The target was a thioredoxin domain-containing protein from Chitinophaga.

Target sequence: MRRWMFLLMCLPSLLKAQTNTNTNTNTPPYKQYSIISPAPLTLYDGHTFSKNDLPRNKPVIVFLFSVECDHCAHMTEEIIKNIGQFKNATLLMVTPFKLDRMKAWYDEYHIGNYPNIIMAAEPTRQIVYYYDLKNFPGVYIYDKKHKLVADYEGTVKLETLLKHL

Starting nanobody binder, numbered sequentially along the chain: QVQLVESGGGLVQAEGSLRLSCLVSGDISDYFLLGWYRQAPGKQREFVARIIGSSIPSYADSVRGRFTISKDNSKKTLYLQMGSLQPEDTAVYYCRLYDDDDYWGQGTQVTVSS

Modelled complex:
Amino acid sequence: MRRWMFLLMCLPSLLKAQTNTNTNTNTPPYKQYSIISPAPLTLYDGHTFSKNDLPRNKPVIVFLFSVECDHCAHMTEEIIKNIGQFKNATLLMVTPFKLDRMKAWYDEYHIGNYPNIIMAAEPTRQIVYYYDLKNFPGVYIYDKKHKLVADYEGTVKLETLLKHL
Amino acid sequence: QVQLVESGGGLVQAEGSLRLSCLVSGDISDYFLLGWYRQAPGKQREFVARIIGSSIPSYADSVRGRFTISKDNSKKTLYLQMGSLQPEDTAVYYCRLYDDDDYWGQGTQVTVSS
């Protein structure tokens, strides 16, 4: 009976798989590691960019966006309107949509004019799984050592972002 | 403290070529962004080309395939090779270094005649 109970404890591996579909207590990867997503990103011209290419001594705001999301568009407009208040941070804006969809967004907002904005595509959705994103936009704020200090999902007021900078 | 001096501008006929240089008074190897911007009369300054993360080039759509950005760390110089020039490329061209600080050059005039 006691050894069979230990064999039944091996069966909880199958229940762990079921429990993983209901993971209210599991820590998502971005909180486990407290680092910026390691997923390789694709820039406008098709070049690969990674977290190791970021400025080393600046805070980073990771902004996960959908090109079909009105709240994401509104936040992008507010950031650009107030870009001078973000001069001490890097804005890493990533979409899981295909590169051509990201390019249209990049062109609309003239992203190349803003040296502290890096916009990229990640169509494999590894970054979405890393952050366990449920609702766009996702916002993840990292300090100068690139350690996680805050996270938000959905619309976030500019004042809330700025208080971490 | 860091000074940027552009050179290589001038008057050129359409379909011609120019090479712009930006000489920097300090080391350029560690800047996050080295870039070229331009301003045509009566227009806002606009992005042309940049190198980010010390090695990754990027271009505005209007110049892609015609212009090439490069750098030489040992010469402390950023370059813009401009080919197939058109009258619409007429502008003052500025180099930029961006990291913790944001440095601009004085500009060099490029004029493309039809």
């Amino acid at each position: 009976m006691r050894r069979w109970m230990f064999l039944l404890m091996c069966l909880p591996s199958l229940l762990k798989a079921q429990t993983n579909t209901n993971t209210n207590t599991n820590t998502p990867p971005y909180k486990q590691y407290s680092i910026i997503s390691p997923a390789p990103l694709t820039l406008y011209d098709g070049h690969t960019f990674s977290k190791n290419d970021l400025p080393r001594n600046k805070p980073v705001i990771v902004f996960l966006f959908s090109v079909e999301c009105d709240h994401c568009a509104h936040m992008t407009e507010e950031i650009i309107k107030n870009i001078g208040q973000f001069k001490n941070a890097t804005l890493l804006m990533v979409t899981p949509f295909k590169l051509d969809r990201m390019k249209a967004w990049y062109d609309e907002y003239h992203i190349g004019n803003y040296p502290n904005i890096i916009m990229a595509a990640e169509p494999t959705r590894q970054i979405v799984y890393y952050y366990d994103l449920k609702n766009f936009p996702g916002v993840y704020i990292y300090d100068k050592k690139h350690k996680l200090v805050a996270d938000y999902e959905g619309t976030v007021k500019l004042e809330t972002l700025l208080k971490h900078l | 403290q860091v000074q940027l001096v552009e050179s290589g501008g001038g008057l050129v006929q359409a379909e011609g070529s120019l090479r712009l240089s930006c000489l920097v008074s300090g080391d350029i190897s560690d800047y996050f962004l080295l870039g070229w911007y331009r301003q045509a009369p009566g227009k806002q300054r606009e992005f042309v080309a940049r190198i980010i993360g010390s090695s990754i080039p990027s271009y505005a759509d209007s110049v892609r395939g015609r212009f090439t950005i490069s750098k030489d760390n040992s010469k402390k110089t950023l370059y813009l090779q401009m080919g197939s020039l058109q009258p619409e490329d007429t502008a003052v061209y500025y180099c930029r270094l961006y990291d913790d600080d944001d440095y601009w050059g004085q500009g060099t005039q490029v004029t493309v005649s039809s």

All structures and binding effects described here were predicted by computation, and none was measured.

## Trial 1: S58E

The replacement S58E, in CDR2, far outperformed the starting design in predicted binding. Serine had only grazed target D45 and Y106, whereas the longer glutamate lay against Y106 and hydrogen-bonded to it. Elsewhere, binder R50 gained hydrogen bonds to the backbone of target Y114 and I117, and binder I52 met target L43. A carboxylate is a good partner for a tyrosine hydroxyl, and this pairing may have seated the rest of CDR2 better. S58E was carried forward.

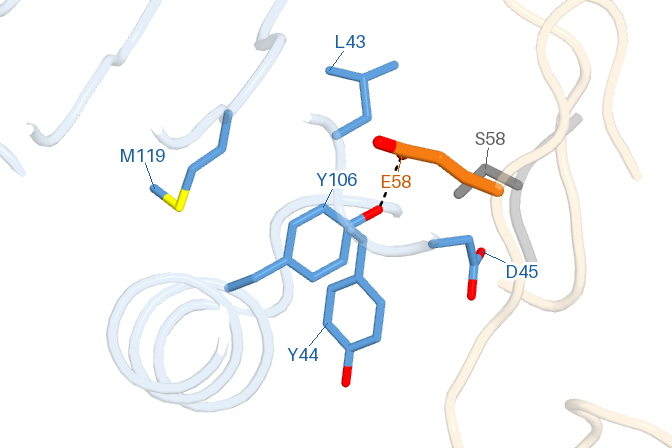
S58E, with the old side chain in gray, the new one in orange, and target residues including D45 and Y106 in blue. Only one of the repeated predictions is pictured each time, with dashes for its possible hydrogen bonds; only those that persist from model to model count as bonds in the text.

## Trial 2: Y98R

With Y98R in CDR3, predicted binding went down sharply from the best design so far. Tyrosine had hydrogen-bonded to target K58 and rested against P115 and N116. Arginine kept target P115 and bonded to the K87 backbone, but gave up the other contacts, while binder F32 lost target L54 and I118. A new salt bridge from binder D100 to target K58 did not compensate. A flexible cation probably suited this lysine-flanked site less well than a flat ring.

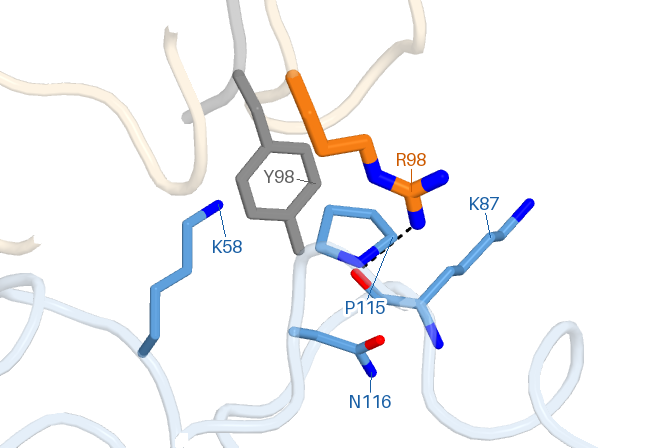
Y98R beside target K58, K87, P115 and N116.

## Trial 3: Y98V

The predicted effect of Y98V was much weaker binding than in the best design so far. Valine still touched target P115, but the hydrogen bond to K58 and the contact with N116 disappeared, and binder I52 left target L43. A small hydrophobic side chain apparently could not replace tyrosine's reach and polar tip.

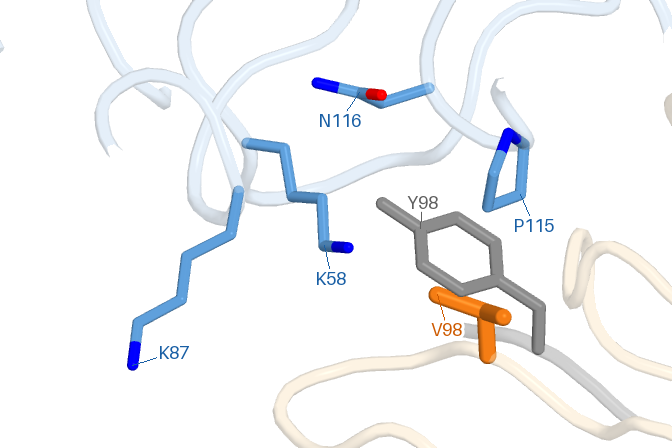
Y98V beside target K58, K87, P115 and N116.

## Trial 4: F32Y

When the binder underwent F32Y in CDR1, its complex was predicted to form about as readily as that of the best design so far. Phenylalanine had sat against the nonpolar target residues L54, P55 and I118, while the more polar tyrosine made no lasting contact. The contacts did not explain why that loss cost so little. Binder F32 was retained.

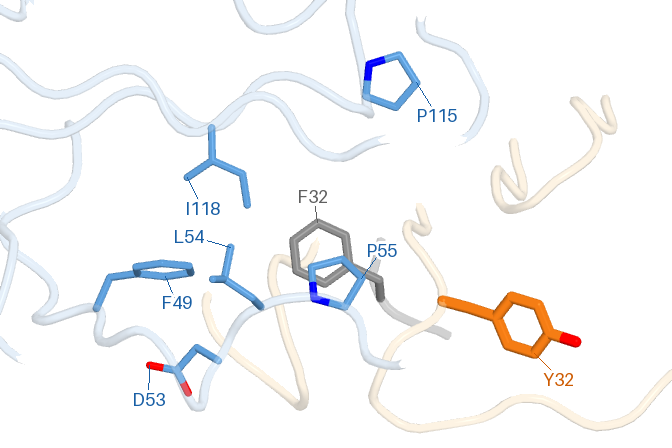
F32Y with target residues including L54, P55 and I118.

## Trial 5: R96V

Putting R96V into CDR3 lowered predicted affinity relative to the best design so far. Arginine had leaned on target P115, but valine found no stable partner, and binder I52 lost target L43. Arginine's long side chain offers a packing surface as well as a charge, and valine was probably too short to reach the proline.

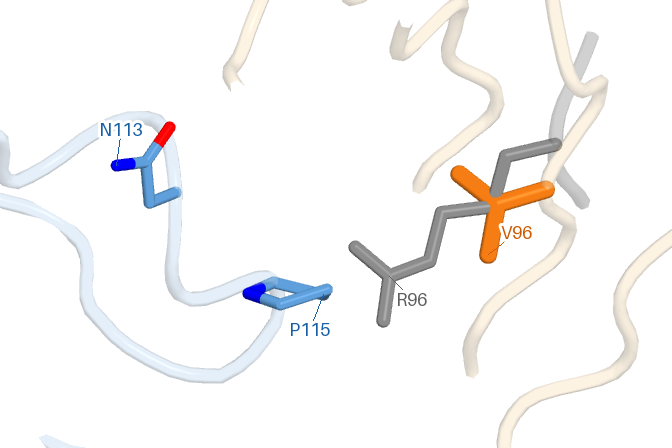
R96V near target N113 and P115.

## Trial 6: L33S, G53H, R96Y and Y98S

The variant with L33S in CDR1, G53H in CDR2, and R96Y and Y98S in CDR3 was predicted to bind far less tightly than the best design so far. Binder H53 gained a hydrogen bond to target D53, and binder Y96 stayed against target P115. However, both serines lost their predecessors' contact with that proline, and binder S98 only brushed target K58. Stripping packing surface from around the proline was a plausible cause, though no replacement could be blamed individually.

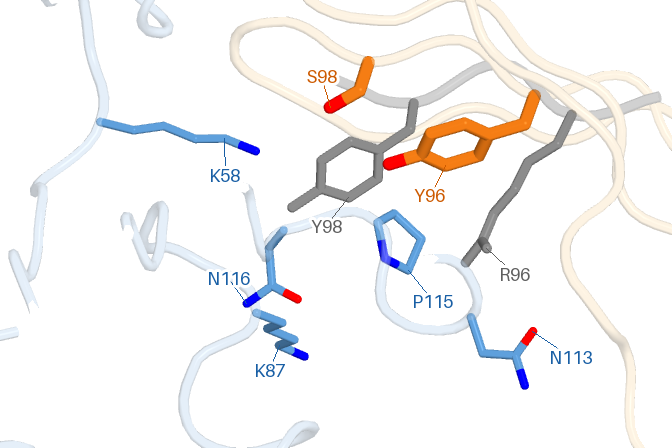
Y98S and R96Y among target K58, K87, N113, P115 and N116.

## Trial 7: E58T

E58T fell far short of the best design so far in predicted binding. Threonine lost both the packing and the hydrogen bond with target Y106, and merely skimmed L43 and D45. The bonds from binder R50 to the backbone of target Y114 and I117 also vanished, largely reversing the first trial. Serine and threonine both seemed too short to engage the tyrosine and steady this part of CDR2.

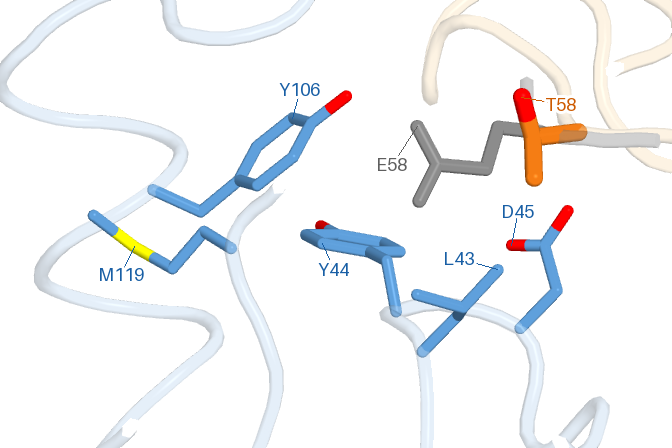
E58T with target residues including L43, D45 and Y106.

## Trial 8: F32L, R50M, R96T and D100F

With F32L, R50M, R96T and D100F, spread across all three CDRs, expected binding dropped far below that of the best design so far. The variant could not be placed reliably on the target, so its contacts were unknown. Methionine could not have supplied binder R50's side-chain hydrogen bonds, and threonine lacked binder R96's reach toward target P115. Either might have mattered, but the effects could not be separated.

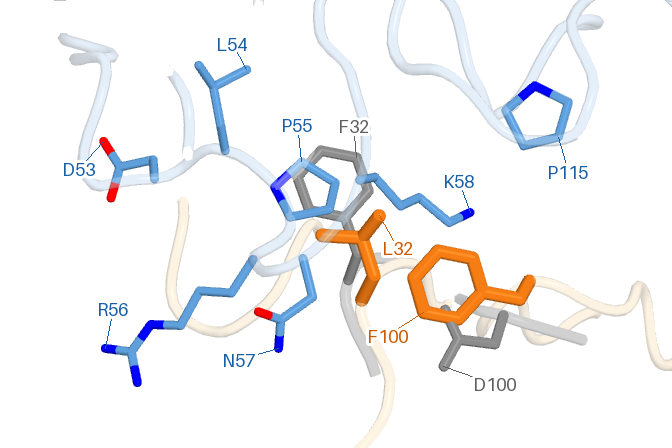
F32L and D100F, laid onto the earlier design's pose, near target residues including L54, P55 and K58.

## Trial 9: Y59H

The predicted effect of Y59H in CDR2 was stronger binding than in the best design so far. Tyrosine had hydrogen-bonded to target D45 only through its backbone. Histidine kept that bond and added one from its side chain, a suitable donor for a carboxylate. Binder E58 also settled against target L43 and Y44.

These gains apparently outweighed changes at binder R64, which lost its packing with target Y44 and D45 and came near the similarly charged K103. Y59H was carried forward alongside S58E.

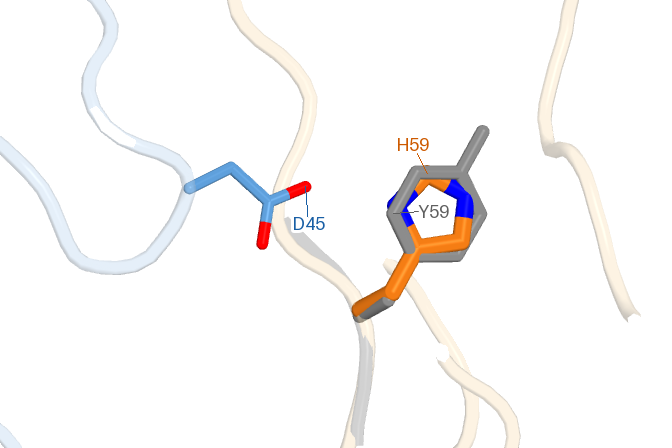
Y59H next to target D45.

## Trial 10: Y98R

When the updated binder underwent Y98R, its complex was expected to form less readily than that of the best design so far. Here tyrosine already bonded to the backbone of target K87, so arginine's bond there added nothing new. The hydrogen bond to target K58 and the packing against N116 were lost again, and binder framework residue F47 lost contacts with target Y106 and N113. The penalty was milder than before, but the site still seemed to prefer the neutral ring.

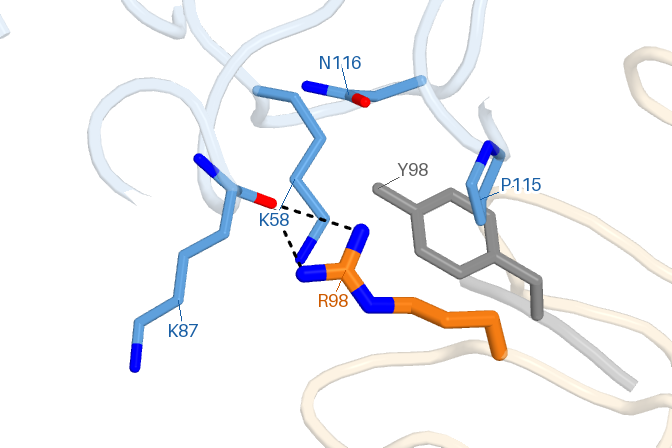
Y98R among target K58, K87, P115 and N116.

## Trial 11: R50G

Putting R50G into CDR2 sent predicted affinity far below that of the best design so far. Arginine had hydrogen-bonded to the backbone of target Y114 and I117, while glycine made no persistent contact. Binder F47 and I52 also lost some packing. Arginine's guanidinium group can donate to several backbone carbonyls at once, so this replacement probably removed an anchor. Glycine's flexibility may have added to the cost.

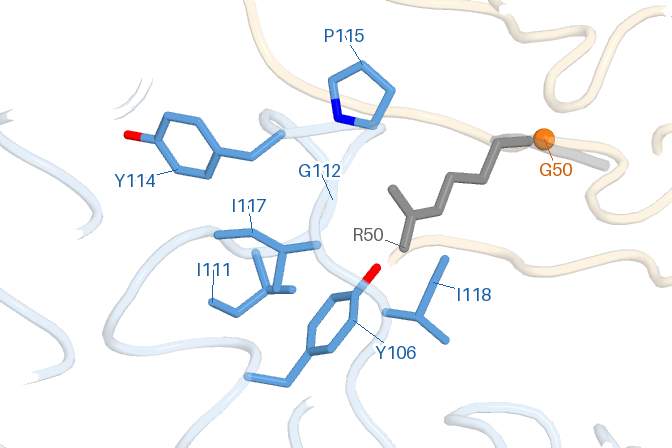
R50G with target residues including Y106, Y114 and I117.

## Trial 12: H59N

The H59N variant was predicted to bind less tightly than the best design so far. Asparagine preserved both the backbone and side-chain hydrogen bonds to target D45, so their presence alone did not explain histidine's advantage. Binder E58 lost target L43, and binder F32 lost target L54. Histidine's compact ring may have positioned the loop better than either an amide or the larger tyrosine.

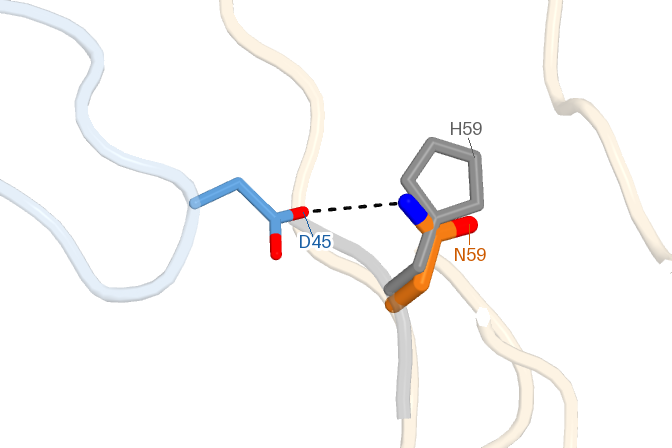
H59N next to target D45.

## Trial 13: R96V

R96V, now in a binder carrying H59, underperformed the best design so far by a large predicted margin. As before, valine gave up arginine's contact with target P115, which supported the idea that this position needed length. Binder R64 regained target Y44 and moved away from K103, without rescuing the variant. The contacts did not show why the penalty was larger this time.

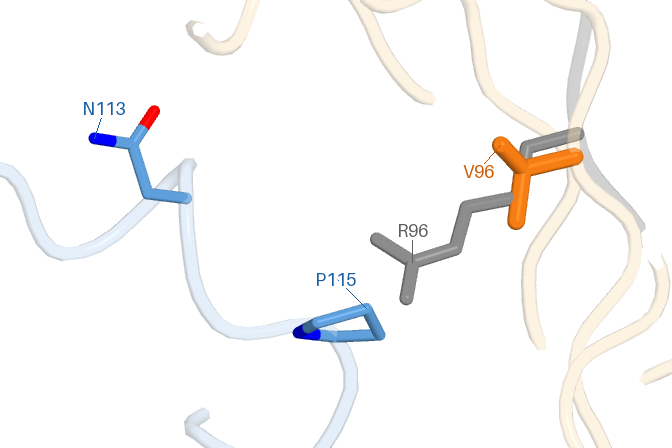
R96V beside target N113 and P115.

## Trial 14: Y98L

With Y98L, computed binding went down steeply from the best design so far. Leucine kept the contact with target P115, but lost N116 and the hydrogen bonds to K58 and the K87 backbone. Although larger than valine, it too carried a heavy penalty, suggesting that hydrophobic bulk could not stand in for a ring bearing a hydroxyl.

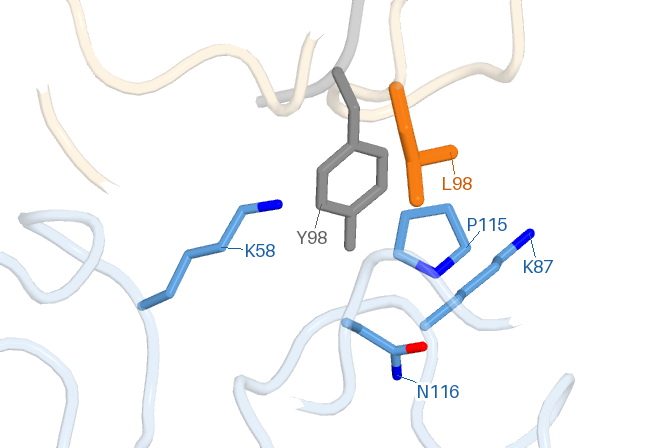
Y98L beside target K58, K87, P115 and N116.

## Trial 15: R50K, E58P, Y98F and D99Y

With R50K and E58P in CDR2, together with Y98F and D99Y in CDR3, the predicted effect was far weaker binding than in the best design so far. Binder K50 still bonded to the target backbone, now at P115 and I117. Binder P58 touched target Y106 without a hydrogen bond, while binder F98 and Y99 lay against target P55 and R56, respectively, leaving K58.

The whole binder had shifted, perhaps because several directional bonds were removed together. The result therefore could not show what losing the tyrosine hydroxyl alone would have cost.

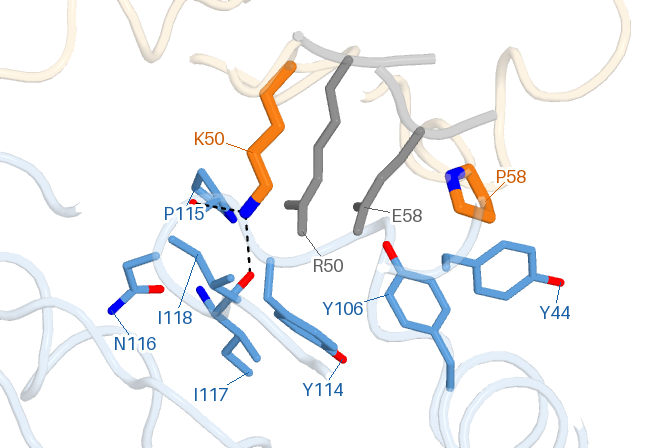
R50K and E58P with target residues including Y106, Y114, P115 and I117.

## Trial 16: D30N, F32M, L33A and I52L

When the binder underwent D30N, F32M and L33A in CDR1 and I52L in CDR2, its complex was predicted to form more readily than that of the best design so far. Binder M32 kept target P55 and exchanged L54 and I118 for K58, A89, T90 and N116. Binder A33 still touched target P115, binder L52 kept target I118 while trading F49 for L43, and binder N30 just grazed target R56.

The backbones of binder S54 and P57 also gained hydrogen bonds to target D53 and H47, respectively, although binder F47 lost some contacts. A flexible methionine beside a smaller alanine may have let the loops fit more closely, but no replacement was tested alone. All four were kept.

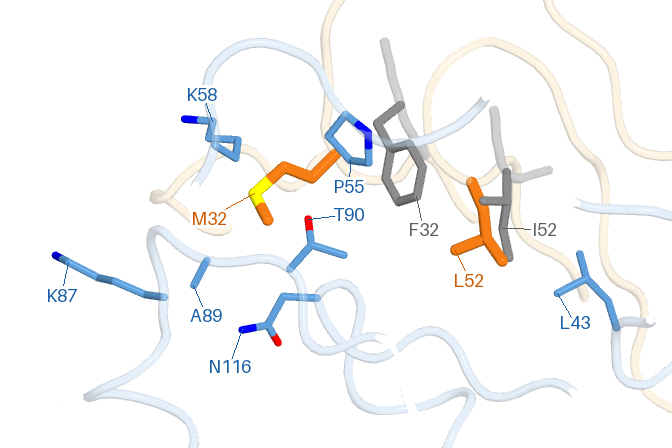
F32M and I52L with target residues including L43, P55, A89, T90 and N116.

## The resulting design

The best design overall came from trial 16 and carried D30N, F32M, L33A, I52L, S58E and Y59H. It was predicted to bind far better than the starting nanobody, and its interface was modelled with confidence.

Final sequence: QVQLVESGGGLVQAEGSLRLSCLVSGDISNYMALGWYRQAPGKQREFVARILGSSIPEHADSVRGRFTISKDNSKKTLYLQMGSLQPEDTAVYYCRLYDDDDYWGQGTQVTVSS

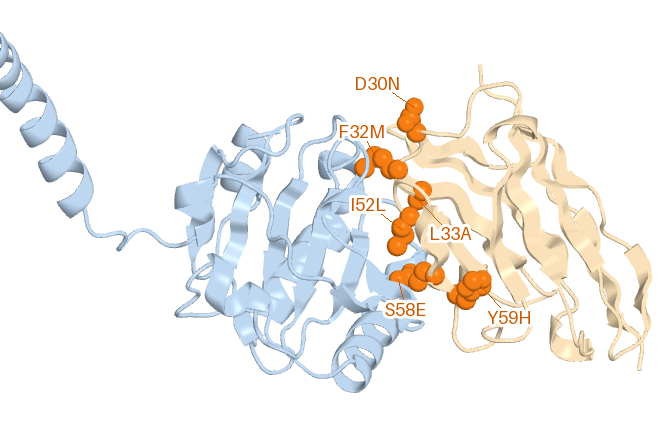
The whole final complex, with the target in pale blue, the binder in pale orange and the side chains that differ from the start as orange spheres.

## What the predictions favored

In CDR2, the predictions favored well-placed polar groups: arginine at binder position 50 for the backbone of target Y114 and I117, glutamate at 58 for target Y106, and histidine at 59 for target D45. In CDR3, they favored the long binder R96 against target P115, and the aromatic, hydrogen-bonding binder Y98 among target K87, P115 and N116. The acidic binder residues D99 and D100 paired with target K58 in the final model, though neither was varied alone.

Binder position 32 was more tolerant, and nonpolar methionine, alanine and leucine at 32, 33 and 52 were favored as a group with N30. The predictions argued against shortening binder residues 50, 58 or 96, swapping histidine for asparagine at 59, or placing an aliphatic or positively charged side chain at 98.